# A nanobody against the ribonuclease P protein

The binder covers a surface of the Alteromonadales ribonuclease P protein component where helices and loops flank several strands. Exposed hydrophobic side chains lie there among lysines and arginines. All structures and binding effects described here are computational predictions that experiments would have to confirm.

Target: MGENSFSRELRLLTPTHFEFVFKNATPAVSPNLTLLARHNDSPNPRLGITVAKKRVKKAHDRNRIKRIVRESFRNHQQSLPNIDIVVVGKSGLDKLSNQELFLVLSKLWKKLAKRCEKSQ

Starting nanobody: QVQLQESGGGLVQAGGSLRLSCAASGTGFRILIYGWYRQAPGKERELVASIFNNDTTDYADSVKGRFTISRDNAKNTVYLQMNSLKPEDTAVYYCAVIALFTRSLREIDEYWGQGTQVTVSS

Folding the sequences together gives this model.
């Protein structure tokens, strides 16, 4: 638990957590990923990930994508407001390299943070 | 399941305008995001514009100020008004939606139309 692990308190785990975001989200959209966010009442930003099997068929690709999303989130955590974020995987996501994924996510976190500041 | 039908493409002279439409049909879902994408021959598909259900919009830098995305809630329809068209806007334009299914609070997915050709002659 003292590692750079993604703690349970930073995760969106239940259907109710996801519905909260989906009801009134601020989006950040790209061709292969969409982020949806909503201000929470938690002292931290929190993350949920959905990557459908029909979008990314190979389990190792889904696991790679989820790992990179979580790592990118941890690296940007200090610059994010207290928002619940759902990452939605889209077509072609598995074709992005690790470097491309980190670059896309970096841009999306920043866009999301800027937009959520204005909606406060 | 969600079905999408684009219309409004065609041939137009540079400087001209076109209005694309995309209607979503089916039951048991709520659309969270409408998007317009395009793909020119030999190029990657790119996001052109998107609109969320609270009317937050995004535009690609290359179309900002020239294209306007809008929607009609009553008809589950999204529009792309394309003004001041340039030859580099020539592409197949695709409608896409992110839909949430009402029976599951977590079941969310992306659906695509078949595309409509836009050709801008110089």

Residues are numbered sequentially along each chain, without an antibody numbering scheme. Every change is in the binder, and each variant is compared with the baseline, the best design up to that point.

## I33L, T56N, D58E and R106F

What happens when all three CDR loops change together? This variant is predicted to bind far more tightly and becomes the baseline. L33 rests against target P27 instead of V29. N56 hydrogen-bonds to target T26 and R115, where threonine only grazed R115. E58 keeps the salt bridge to K111 but loses the one to R115, and F106 offers target F18 an aromatic partner. No single change can claim the gain.

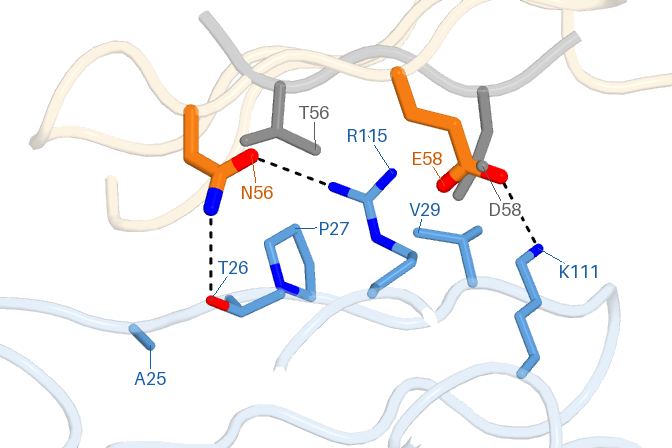
D58E and T56N near target T26, P27, K111 and R115, with old side chains gray, new ones orange and target residues blue. These views use one predicted model apiece and draw its polar contacts as dashes; the discussion ignores those that don't recur across predictions.

## S50P, N53Q, N54K and Y111L

How does this mostly CDR2 set fare? Predicted affinity falls sharply. In the baseline, binder N54 hydrogen-bonds to target N24 and the A25 backbone, and Y111 to target K54. The variant has no reliable placement, so its contacts cannot be read, though proline might distort the strand leading into CDR2.

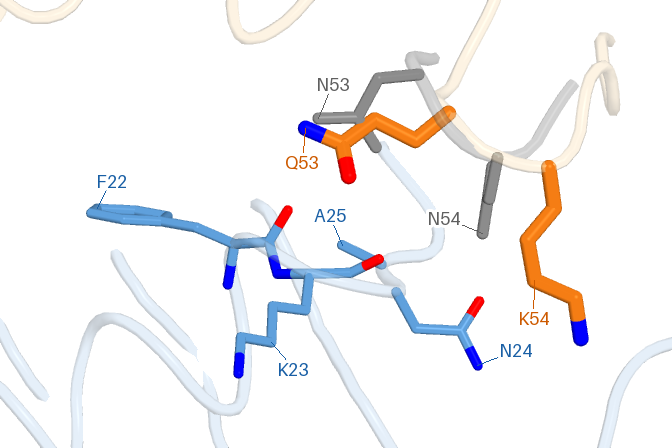
N54K and N53Q overlaid on the earlier pose, beside target F22, K23, N24 and A25.

## F52Y, L105P, F106H and E110K

What about one change in CDR2 and three in CDR3? The variant is expected to be a much weaker binder, and its position is uncertain. Baseline L105 and F106 cover target P15 and F18, while E110 pairs with target K90. A lysine facing K90 could be repelled, but the other changes may matter too.

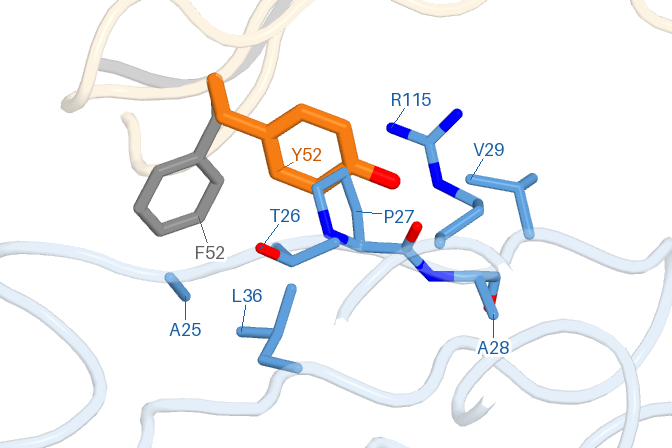
F52Y overlaid on the earlier pose, near target A25, P27, L36 and R115.

## N54G

What does removing this CDR2 side chain do? Predicted affinity is essentially unchanged, and the baseline stays. Glycine makes no lasting contact, but binder N56 takes over the hydrogen bonds to target N24 and A25, leaving T26, P27 and R115. That substitution by a neighbour may explain the tolerance.

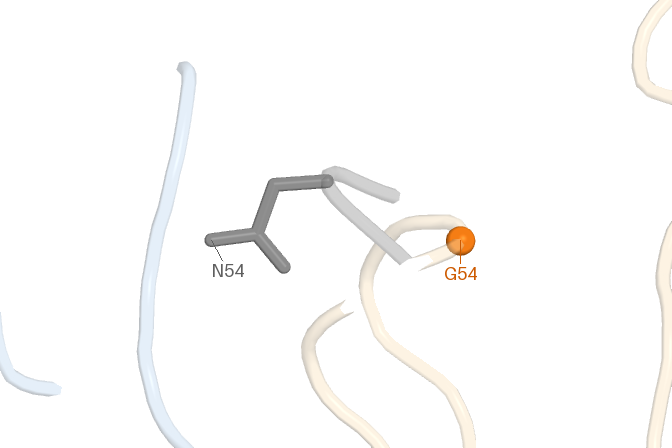
N54G, with the old binder overlaid on the new pose.

## I98L

Does the position of a side chain's branch matter in CDR3? Here the variant is predicted to bind about as tightly, and is not kept. Leucine meets target V88 where isoleucine met T34, and binder F106 gains a backbone hydrogen bond to T50. Either hydrophobic shape seems to suit these strands.

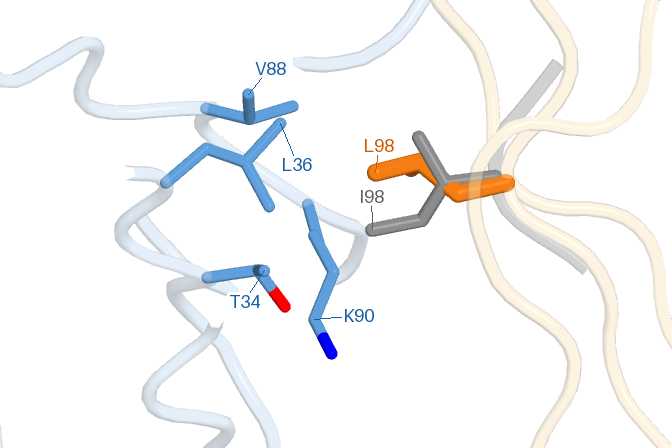
I98L among target T34, L36, V88 and K90.

## L32R, L33I, L100I and I108L

What comes of one new charge and three isomer swaps? Predicted affinity drops steeply. R32 trades contact with target F22 for a salt bridge to E19, while I100 and the unchanged F52 also draw away from F22. I33 moves from target P27 to L36, and L108 loses T50. Uncovering the F22 ring is a plausible shared cause.

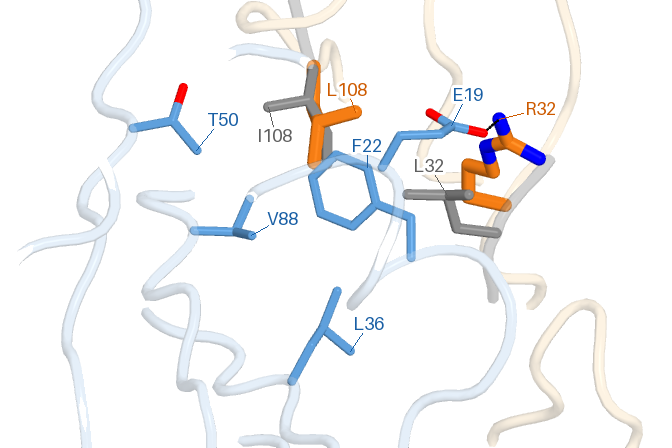
I108L and L32R with target E19, F22, L36, T50 and V88.

## F52A

What follows when a CDR2 ring shrinks to a methyl group? The variant is predicted to bind more tightly and becomes the baseline. Phenylalanine touched target F22, N24, A25, P27 and L36, whereas alanine touches only P27. Binder E58 regains a salt bridge to target R115, although N56 loses its hydrogen bond to T26. The ring may have crowded this site, so more contact need not mean a better fit.

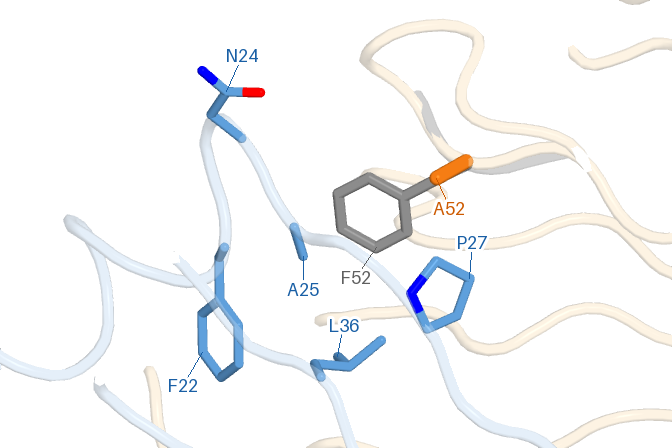
F52A beside target F22, N24, A25, P27 and L36.

## D109E

What does lengthening this CDR3 acid do? Predicted affinity falls. Glutamate keeps the salt bridge to target R55 but lies against K54 instead of R55. The contacts explain little, though the shorter aspartate may hold the charge in place with less lost flexibility.

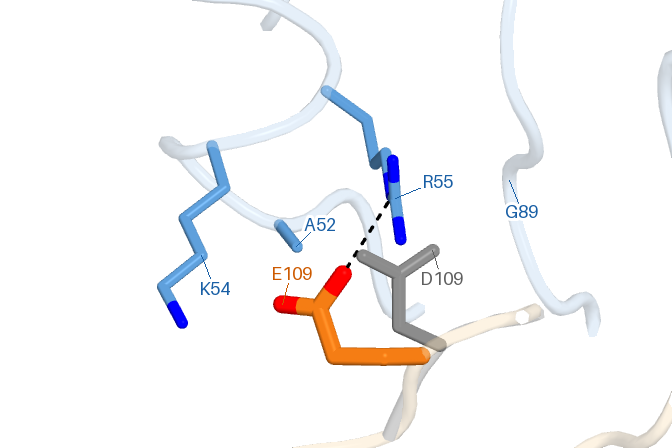
D109E near target A52, K54, R55 and G89.

## E110Q

And if the neighbouring acid becomes an amide? This is expected to be a weaker binder. The backbone hydrogen bond to target R55 survives, but the salt bridge to K90 becomes a neutral hydrogen bond. Binder E58 also loses its bridge to R115. Charge, beyond shape alone, appears to matter here.

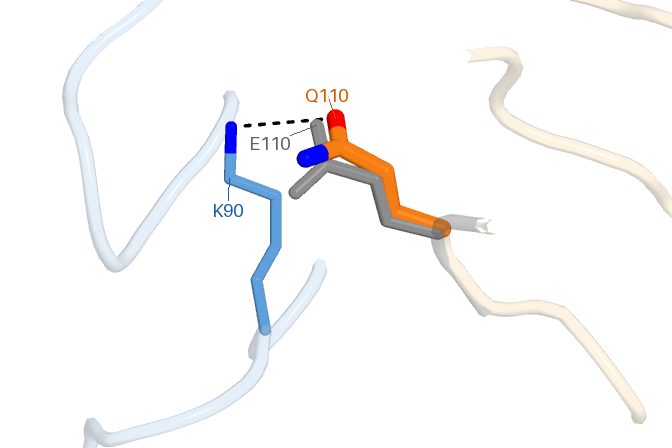
E110Q next to target K90.

## L32R

How does this CDR1 arginine behave alone? The variant is predicted to bind more weakly. R32 still touches target F22 and pairs with E19, but binder R30 loses its own bridge to E19, so the pairing merely changes hands. The contacts of A52 with P27 and E58 with R115 also suffer. Leucine seems the better neighbour for the aromatic ring.

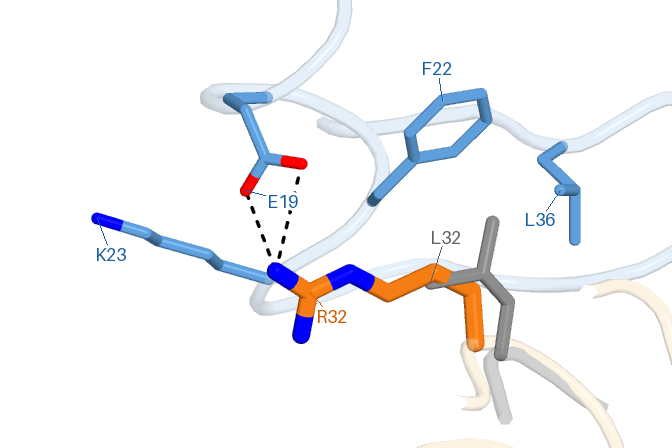
L32R with target E19, F22, K23 and L36.

## N56S, E58D, I98L and I108V

What do four conservative changes add up to? Predicted affinity holds roughly level, and the baseline stands. S56 keeps the hydrogen bond to target R115 but leaves P27, and D58 bridges only to K111. L98 touches T34 and L36, while V108 keeps F22 and V88 but loses T50. Each retains its chemical character, although gains and losses could be cancelling.

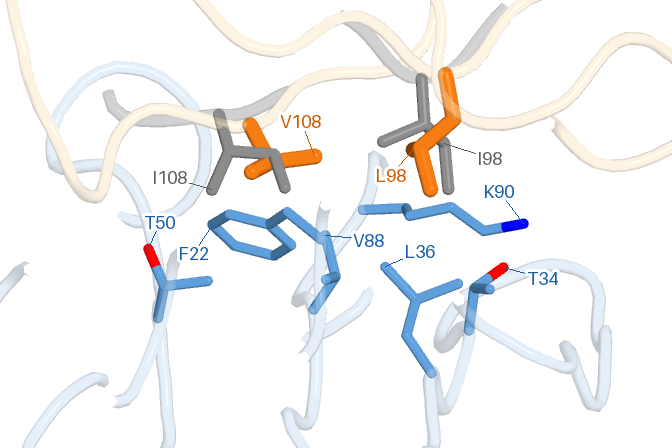
I108V and I98L among target F22, T34, L36, T50 and V88.

## R30L, L32R, F106Y and I108D

What if charges are redistributed across CDR1 and CDR3? The variant is predicted to bind far more weakly, with no dependable binding geometry. R30L removes a partner of target E19, and L32R is already unfavourable alone. Aspartate also replaces an isoleucine nestled against target F22, T50 and V88, where burying a charge would probably be costly.

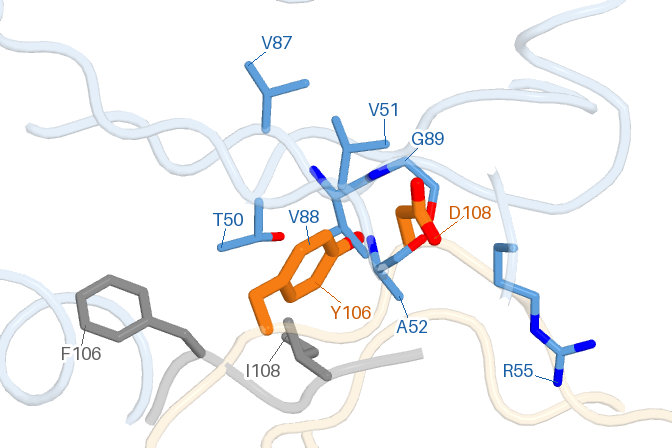
F106Y and I108D overlaid on the earlier pose, near target T50, A52, R55 and V88.

## N53D, N54L, F106Y and D109N

How does reshuffling the polar groups turn out? Predicted affinity falls. D53 loses the hydrogen bond to the target F22 backbone, and L54 only leans on N24, with binder N56 again taking over its hydrogen bonds. N109 gives up the salt bridge to R55. Y106 keeps F18 and adds hydrogen bonds to the L13 backbone and T50, apparently without offsetting those losses.

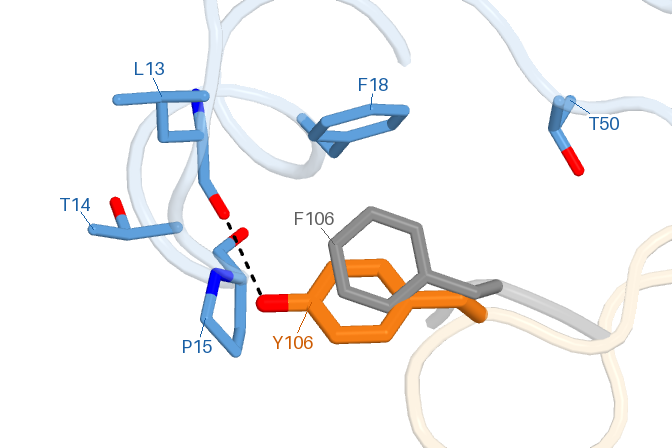
F106Y near target L13, T14, P15, F18 and T50.

## L33M

What does an unbranched side chain do at this CDR1 position? Predicted affinity falls a long way. Methionine keeps target P27 and adds V29, while binder N56 exchanges P27 for a hydrogen bond to T26. These small shifts do not explain so large an effect.

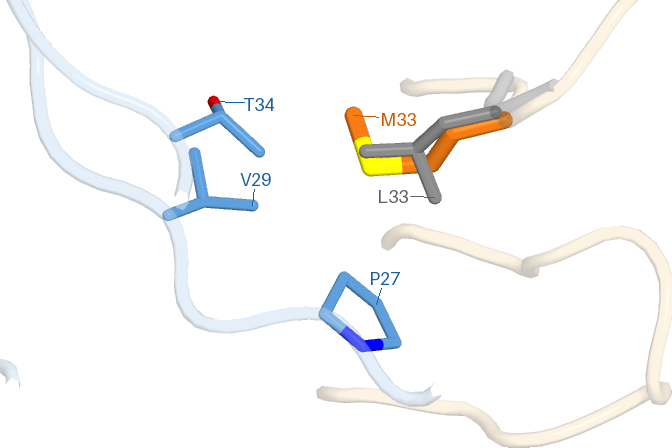
L33M beside target P27, V29 and T34.

## A52Y, N54R, L100I and Y111W

What happens with three larger side chains and an isomer swap? The variant is expected to be a far weaker binder, and it sits differently on the target. Y52 presses against target T26 and P27, and I100 stays on F22. R54 and W111 find no steady partners, and hydrogen bonds to target F22, N24, A25, K54 and R115 disappear. Crowding at 52 would fit the alanine result, but is not isolated here.

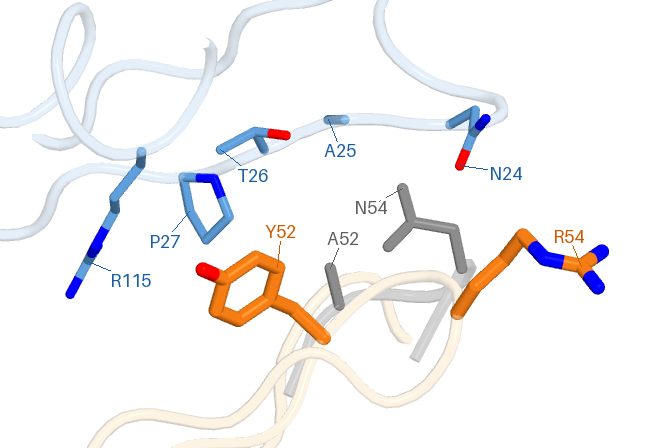
A52Y and N54R near target N24, A25, T26, P27 and R115.

## What this target wants

The best design carries I33L, F52A, T56N, D58E and R106F. Its interface is modelled with confidence, and it is predicted to bind far more tightly than the starting nanobody.

Final nanobody: QVQLQESGGGLVQAGGSLRLSCAASGTGFRILLYGWYRQAPGKERELVASIANNDNTEYADSVKGRFTISRDNAKNTVYLQMNSLKPEDTAVYYCAVIALFTRSLFEIDEYWGQGTQVTVSS

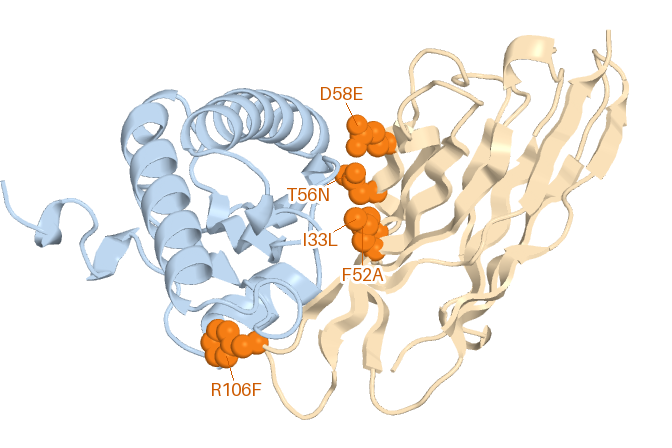
The final complex, with the target pale blue, the binder pale orange and side chains that differ from the start as orange spheres.

The predictions favor hydrophobic cover in the middle of the site. Binder L32, L100 and I108 surround target F22, L105 and F106 cover P15 and F18, and framework Y37 and L47 meet V29. Beside target P27, they favor leucine at 33 and a small residue at 52. Position 98 accepts isoleucine or leucine.

Around this patch, they favor acids facing the target's positive charges: E58 for K111 and R115, D109 for R55, and E110 for K90. Binder R30 pairs with target E19, and the CDR2 asparagines supply hydrogen bonds, though N54 can be spared.

The predictions argue against arginine at 32, methionine at 33, a longer acid at 109 and loss of charge at 110. They also disfavor a bulky ring at 52. Prolines at 50 or 105 and an acid at 108 deserve caution, though each appears only alongside other changes.